# A nanobody against an archaeal RNA methyltransferase

The target is an archaeal protein, probable ribosomal RNA small subunit methyltransferase A: MLRDELLAIFERYDIHPRKRMSQSFLVDERVIEKEVDYAEVDGKEVLEIGPGVGFLTRALAERAGKVVAVEKDGRLARLLQDSMPESVEVIEADFLKYNVKKAEVIVSNVPYSISSPLLFKIAEMDFERAVLCFQEEFARRMVAKSGSSEYSRLSVMSQLSFEPRILQKVSRGCFFPVPRVDSALVLLKPKGKKVDELSGRLINFIFQHRNRTVRSALVSSSRNLGIEKRELMQLAEQLPFRERRVISLTLEEIMELVGKKELRGKL

The starting binder is a 116-residue nanobody: QVQLVESGGGLVRTGGSLRLSCAASGSILSRNLVKWYRQAPGLQREWIATIFTRGLTIYASSVEGRFTGSRENEETVYLYLNNLEPEDTAVYYCEVRDRRTKEDYWGQGTQVTVSS

Co-folded model of the target and the binder:
């Protein structure tokens, strides 16, 4: 049913989604209703990022007090202005450049090309709850635990900022055009604690070598740090976990490591 | 209680026209989008049109250019069926999902029969 409506909208607005560009639209009514349920929007102000043709937007508006829908594509923004109820405010803008600091609830079927920058932008916002749809692999990396092959910079940074939780898998068959991979709905709740810029940079550098020991990863980051390898070798002898593989470190251990004055003082 | 009532069906020759109406008391039609469906014997129900609250109407490719949806007033929506063909023979339904109550309402349907 929603697929046929989507195709009619594409024809009317001369929209040509391409698989190569990952322009896929959620067309499964049950998944849409579950996403609204997970977001707990009753009476709330909802920020929707990338509403597309507005199937999720309309479902949100059935329960939310207000929906602010940010859409980059001018044709889609026009469609939304013409088709959405008064409780939906449509803003034609690139969300990554849009100045917003607060929302009660955030909901997005995330354009996969902007998953990381979108996630890091909302980490700087003040909000209560977010339900976001990501590619399944991206979602698994967000929740990965230390020691697993999926444990990455994304795992550490998302878990320092939020409590990410995979709510359910979403089959690729729920989208049109059918994407290459499955998706997942992810719940985010902020921890109220912000990762400072220097810690974020240090985490980025050592996780480029996540299968190496802390000592080796630090020395391998010589160019990024602007410190000679010999000096980094000497510095590493003063650091905790120097013989541990980076991928084995818990969030607490990582924050202890990157918080050391001996390391931060050199930068 | 909300009840949707379709009317305007009947027997018509190929190339003929009909006007279907969907009526409901109160504001349920004016507050919500209205969808039209049809179901031919032995076939699955087919979406054919959506009439948005602000007048935008979108149509399935099978009926675009021949069918026109419009809002008459707060309590009545029309679907004009033009250049009818035997393949248009079906029971036609209107449907509304009430945003306030989350209930789906369907009419009883109105039969359209197109003879050659």
């Amino acid at each position: 049913m929603l697929r046929d409506e989507l195709l009619a909208i594409f024809e009317r607005y001369d929209i040509h989604p391409r698989k190569r560009m990952s322009q896929s639209f959620l067309v499964d009514e049950r998944v849409i209703e579950k996403e609204v349920d997970y977001a707990e929007v009753d009476g709330k102000e909802v920020l929707e990022i990338g509403p597309g043709v507005g199937f999720l937007t309309r479902a949100l508006a059935e329960r939310a007090g207000k929906v602010v829908a940010v859409e980059k594509d001018g044709r889609l923004a026009r469609l939304l202005q013409d088709s959405m109820p008064e409780s939906v405010e449509v803003i034609e803008a690139d969300f990554l450049k849009y100045n917003v600091k607060k929302a009660e609830v955030i909901v997005s079927n995330v354009p996969y090309s902007i998953s990381s920058p979108l996630l890091f932008k909302i980490a700087e916002m003040d909000f209560e709850r977010a339900v976001l749809c990501f590619q399944e692999e991206f979602a698994r990396r967000m929740v990965a635990k230390s020691g697993s092959s999926e444990y990455s910079r994304l795992s550490v940074m998302s878990q320092l900022s939020f409590e990410p939780r995979i709510l359910q898998k979403v089959s690729r068959g729920c989208f049109f055009p059918v994407p290459r991979v499955d998706s997942a709905l992810v719940l985010l709740k902020p921890k109220g604690k912000k990762v400072d810029e220097l810690s974020g940079r240090l985490i980025n550098f050592i996780f480029q070598h996540r299968n190496r020991t802390v000592r080796s990863a630090l020395v391998s980051s010589s160019r990024n740090l602007g410190i000679e390898k010999r000096e980094l070798m000497q510095l590493a002898e003063q650091l905790p976990f120097r013989e541990r593989r980076v991928i084995s470190l818990t969030l607490e251990e990582i924050m202890e490591l990157v918080g050391k004055k001996e390391l931060r003082g050199k930068l | 209680q909300v009840q949707l009532v379709e009317s305007g069906g009947g027997l018509v020759r190929t190339g003929g026209s009909l006007r279907l109406s969907c009526a409901a008391s109160g504001s349920i039609l004016s507050r919500n989008l209205v969808k039209w469906y049809r179901q031919a014997p032995g076939l699955q129900r087919e979406w054919i049109a959506t009439i948005f609250t602000r007048g935008l109407t979108i149509y399935a490719s099978s009926v675009e250019g021949r069918f026109t949806g419009s809002r008459e007033n707060e309590e009545t929506v029309y679907l004009y069926l033009n250049n009818l063909e035997p393949e248009d023979t079906a029971v036609y339904y209107c449907e509304v999902r009430d945003r306030r109550t989350k209930e789906d309402y369907w009419g009883q349907g109105t039969q359209v029969t197109v003879s050659s």

The site is largely helical. The binder's framework and CDR2 lie along the target's first helix, from Met1 to Arg12, with CDR2 also reaching Ser83. CDR1 meets the target's Glu5 and Arg58, and CDR3 its Glu62 and Arg63.

Residues are numbered sequentially along each chain, not by an antibody scheme. All structures and changes in binding described here are predictions, not measurements. Each candidate mutates the current lead and is compared with it.

## Leu33Tyr and Arg97Thr

Leu33 in CDR1 rests against the target's Arg58, and Arg97 in CDR3 forms a salt bridge with its Glu62. Replacing both gives a predicted loss. Tyr33 still meets Arg58 and adds a hydrogen bond to the target's Ser83 backbone, but Thr97 makes no lasting contact. Removing the long, charged arginine may be the cost, though the mutations are not tested separately.

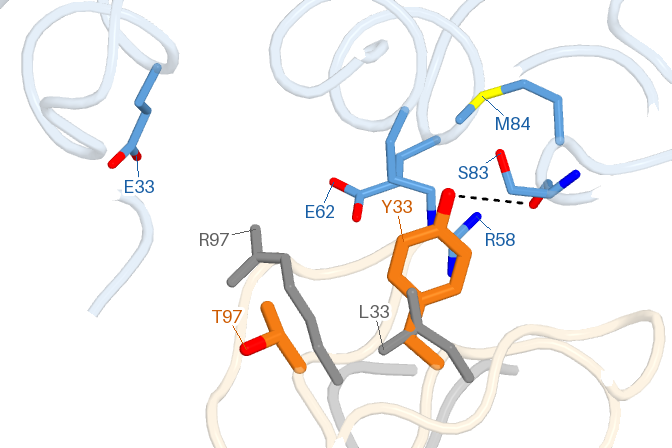
Leu33Tyr and Arg97Thr near the target's Arg58, Glu62 and Ser83, with old side chains gray, new ones orange and target residues blue. In every panel, a dashed line is a polar contact in that particular model; some don't hold up in repeat predictions, and the text doesn't count them.

## Leu56Asn

Leu56 in CDR2 lies against the target's Arg12. With asparagine here, predicted affinity falls. Asn56 hydrogen-bonds to the target's Arg12 and Tyr13 and touches Asp82, while the binder's Arg97 loses its salt bridge. The new polar bonds may not repay the loss of nonpolar surface.

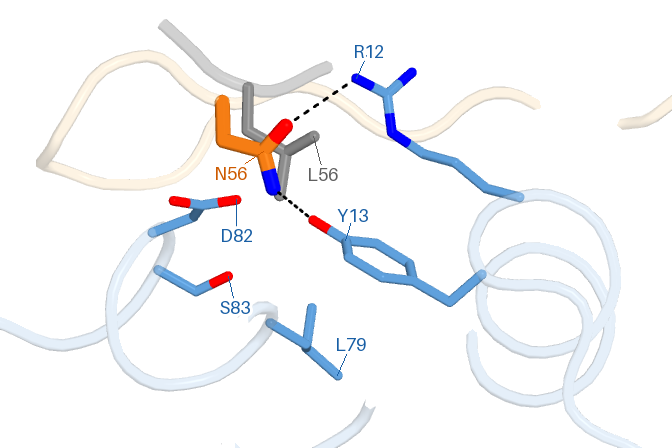
Leu56Asn beside the target's Arg12, Tyr13 and Asp82.

## Leu56Ile

This candidate replaces the same leucine, Arg12's neighbor, with its isomer. It ranks worse. Ile56 touches the target's Asp82 instead of Arg12, which suggests that shape matters here as well as hydrophobicity.

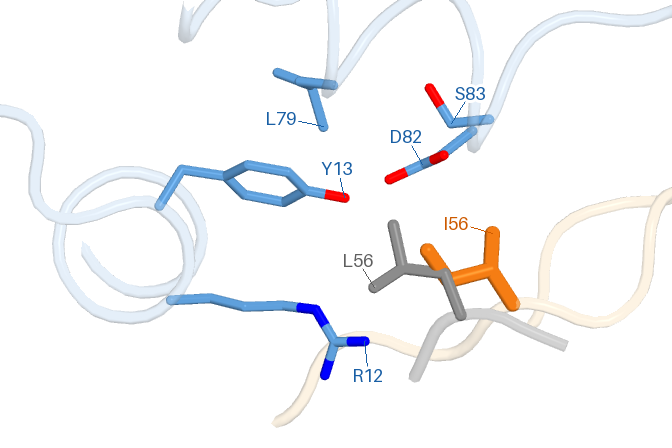
Leu56Ile with the target's Arg12, Tyr13 and Asp82.

## Leu56Glu and Ile58Arg

Two CDR2 residues become charged: Leu56, on the target's Arg12, and Ile58, on its Ile9. The predicted loss is large, and no reliable binding arrangement emerges. Burying charges in place of nonpolar contacts is probably costly, but either mutation could be responsible.

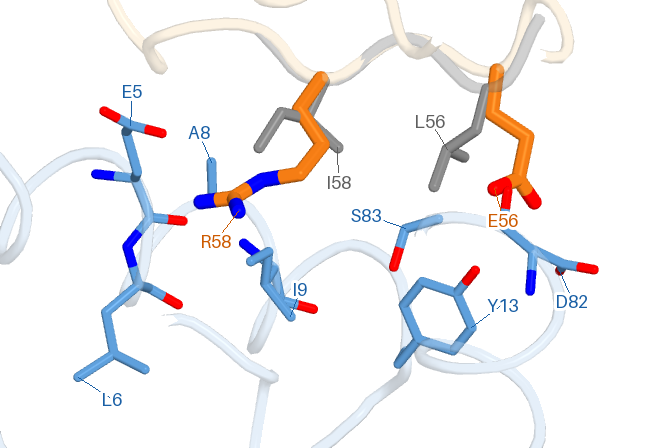
Leu56Glu and Ile58Arg, laid onto the lead's pose, near the target's Ile9, Tyr13 and Asp82.

## Thr50Arg

Thr50 in CDR2 hydrogen-bonds to the target's Glu5. The arginine candidate ranks far worse and cannot be placed on the target with confidence. Although its charge complements glutamate, arginine is probably too long for the space threonine occupies.

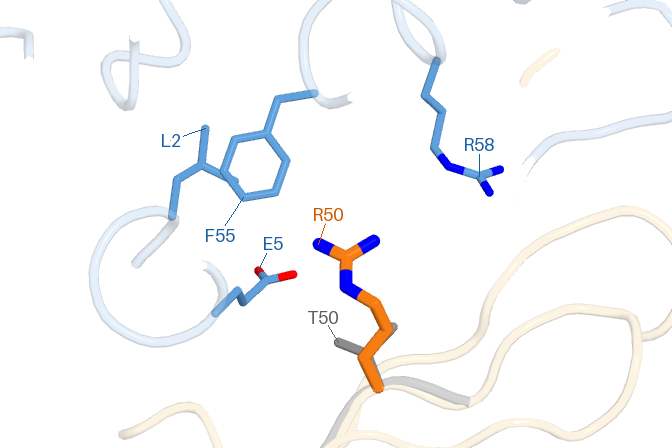
Thr50Arg, laid onto the lead's pose, near the target's Leu2, Glu5 and Arg58.

## Lys35Glu

Lys35 in CDR1 forms a salt bridge with that same Glu5. When its charge is reversed, predicted affinity falls sharply and the modelled complex becomes uncertain. The likely cause is that two carboxylates would face each other where opposite charges had paired.

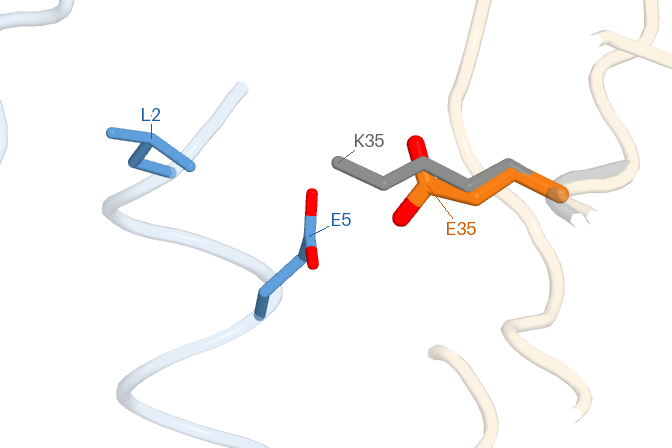
Lys35Glu, laid onto the lead's pose, beside the target's Leu2 and Glu5.

## Asn32Phe

Asn32 in CDR1 has no stable contact with the target. Phenylalanine brings a predicted gain, and this candidate becomes the current lead. Phe32 lies against the target's Glu62. In CDR3, Arg97 moves its salt bridge from Glu62 to the target's Glu29, and Arg99 gains one with Glu33. Both the added ring surface and the rearranged charges may contribute.

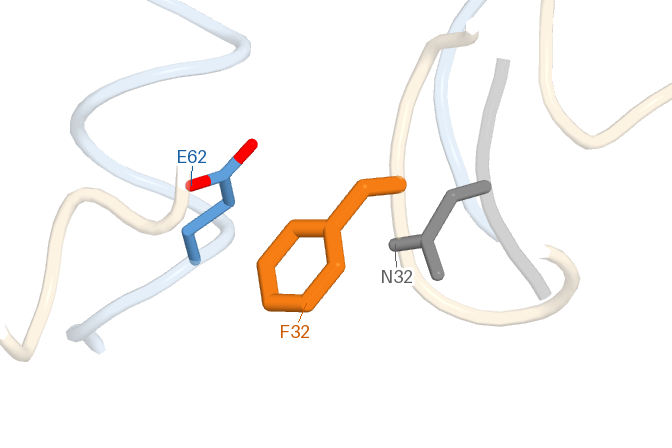
Asn32Phe next to the target's Glu62.

## Phe52Asp and Arg100Asn

Phe52 in CDR2 contacts the target's Ser83, and Arg100 in CDR3 leans on its Glu62 and Arg63. The double mutation ranks far worse, with no dependable pose. Two large side chains give way to small polar ones, plausibly stripping contact from both loops, but their shares cannot be separated.

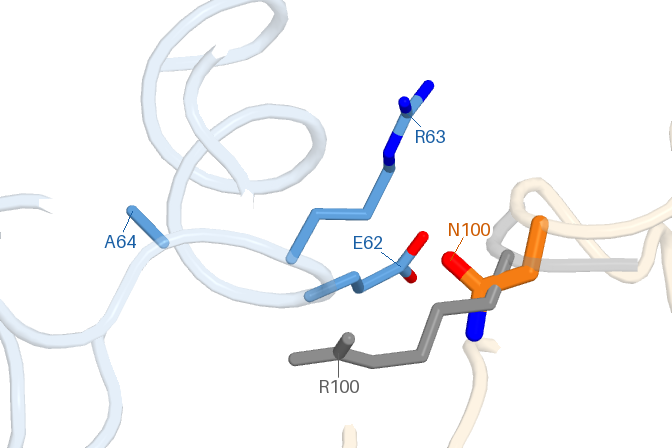
Arg100Asn near the target's Glu62, Arg63 and Ala64.

## Ser30Lys and Phe52Ser

Ser30 in CDR1 makes no steady contact, whereas Phe52 sits against the target's Ser83. A large predicted loss follows, again without a trustworthy complex. Both candidates that remove the ring at 52 fare badly, which points to a need for bulk there, although each carries a second mutation.

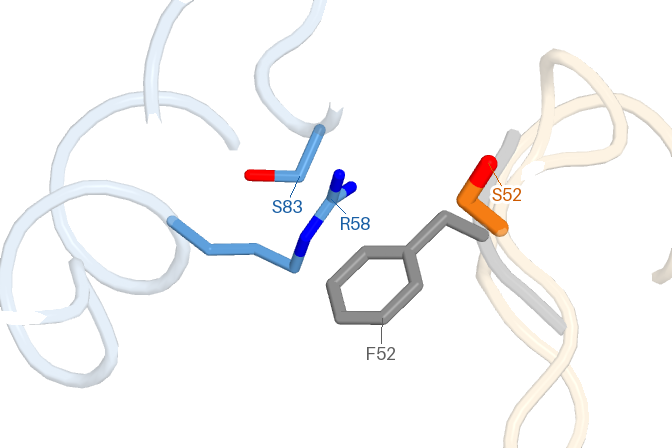
Phe52Ser, laid onto the lead's pose, near the target's Arg58 and Ser83.

## Leu56Phe

Leu56, still resting on the target's Arg12, becomes aromatic. Predicted affinity rises, and the mutation joins Phe32 in the current lead. Phe56 reaches the target's Arg12, Tyr13, Leu79, Asp82 and Ser83, and the backbone of the binder's Thr57 gains a hydrogen bond to Arg12, although Arg97 loses its bridge to Glu29. The broad ring appears to span the gap between two helices better than leucine, isoleucine or asparagine.

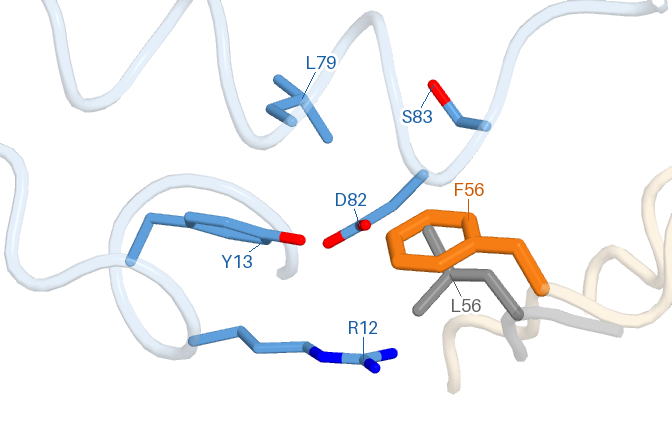
Leu56Phe among the target's Arg12, Tyr13, Leu79, Asp82 and Ser83.

## Phe52Tyr and Thr57Val

In the current lead, Phe52 touches the target's Arg58 and Ser83, and Thr57 bonds to its Arg12 through the backbone. This candidate ranks better, and both mutations are carried forward. Tyr52 keeps only the Ser83 contact, while Val57 preserves the backbone bond. The binder's Thr53 and Arg31 backbone gain hydrogen bonds to the target's Arg58. The benefit may come from this resettling of the loops, and neither mutation can be credited alone.

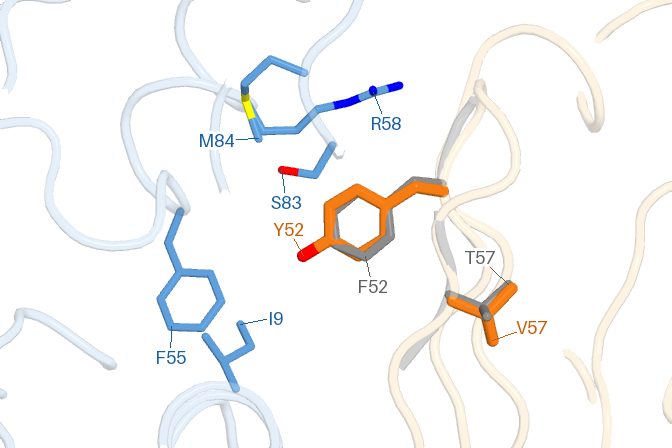
Phe52Tyr and Thr57Val near the target's Ile9, Arg58 and Ser83.

## Phe56Leu and Lys102Leu

Phe56 bridges the target's two helices, while Lys102 in CDR3 pairs with the target's Asp37 but lies near its like-charged Arg63. Leucine at both positions yields a predicted loss. Leu56 retains only Ser83, Leu102 just grazes the target's Glu33, and the new hydrogen bonds to Arg58 disappear. Any relief from repulsion seems outweighed by losing the ring, the salt bridge or both.

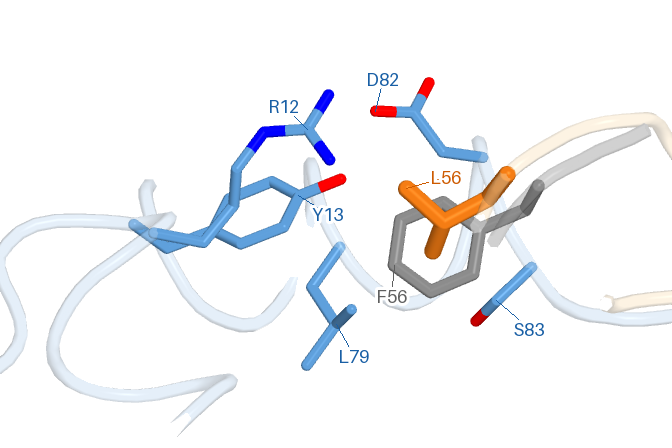
Phe56Leu with the target's Arg12, Tyr13, Leu79, Asp82 and Ser83.

## Leu33Ala and Ile58Pro

Leu33 contacts the target's Arg58, and the binder's Ile58 covers the target's Ala8, Ile9 and Arg12. Predicted affinity falls steeply with these mutations. Ala33 loses contact, Pro58 meets only the target's Glu5, and the binder's Lys35 loses its salt bridge to that glutamate. Smaller side chains probably leave gaps, and proline may also distort the backbone.

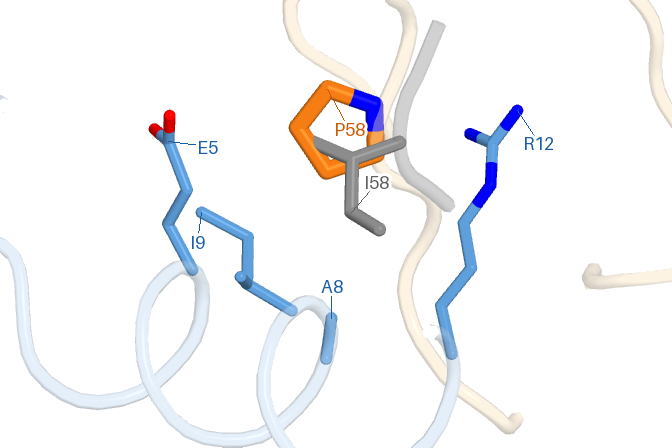
Ile58Pro near the target's Glu5, Ala8, Ile9 and Arg12.

## Asp98Tyr

Asp98 in CDR3 has no persistent target contact. The tyrosine candidate ranks worse. Tyr98 makes no steady contact either, and the binder's Arg100 comes away from the target's Arg63. The contacts offer no clear explanation, though the loop's shape may change.

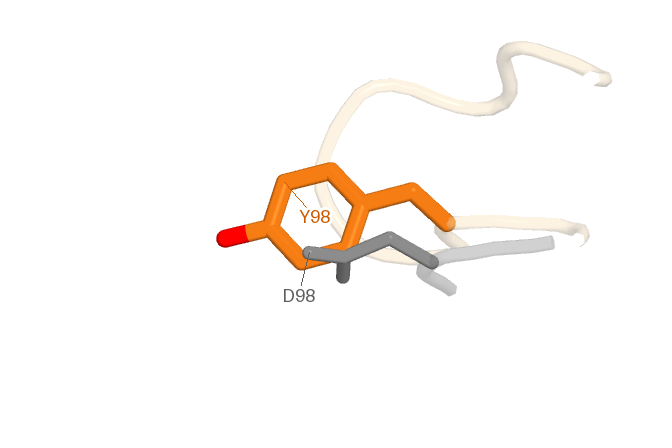
Asp98Tyr, with no target residue close enough to be drawn.

## The resulting design

The best design combines Asn32Phe, Phe52Tyr, Leu56Phe and Thr57Val. It ranks far better than the start, and its interface is predicted with confidence.

Its sequence is: QVQLVESGGGLVRTGGSLRLSCAASGSILSRFLVKWYRQAPGLQREWIATIYTRGFVIYASSVEGRFTGSRENEETVYLYLNNLEPEDTAVYYCEVRDRRTKEDYWGQGTQVTVSS

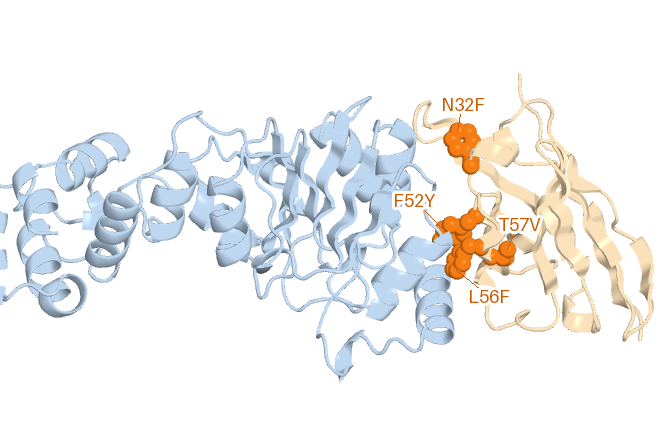
The final complex, with the target pale blue, the binder pale orange and the side chains that differ from the start as orange spheres.

## What this target wants from a binder

The predictions favor aromatic side chains at three binder positions: Phe56 between the target's Arg12 and Asp82 helices, Phe32 against its Glu62 and, on less direct evidence, a ring at 52 beside its Ser83. The binder's Leu33 and Ile58 supply nonpolar contact, as do the framework residues Tyr37 and Trp47, which remain untested.

The target's Glu5 appears best served by a positive charge at binder position 35 and a small hydrogen-bonding side chain at 50. Basic CDR3 residues at 97, 99 and 102 complement the target's Glu33 and Asp37, although their partners shift between designs.

The predictions argue against an acid at 35, arginine at 50, and smaller or charged replacements at 52, 56 and 58, with the caution that several of these occur only in double mutants. Here, broad, well-fitted side chains tend to rank better than an extra hydrogen bond gained at the expense of packing.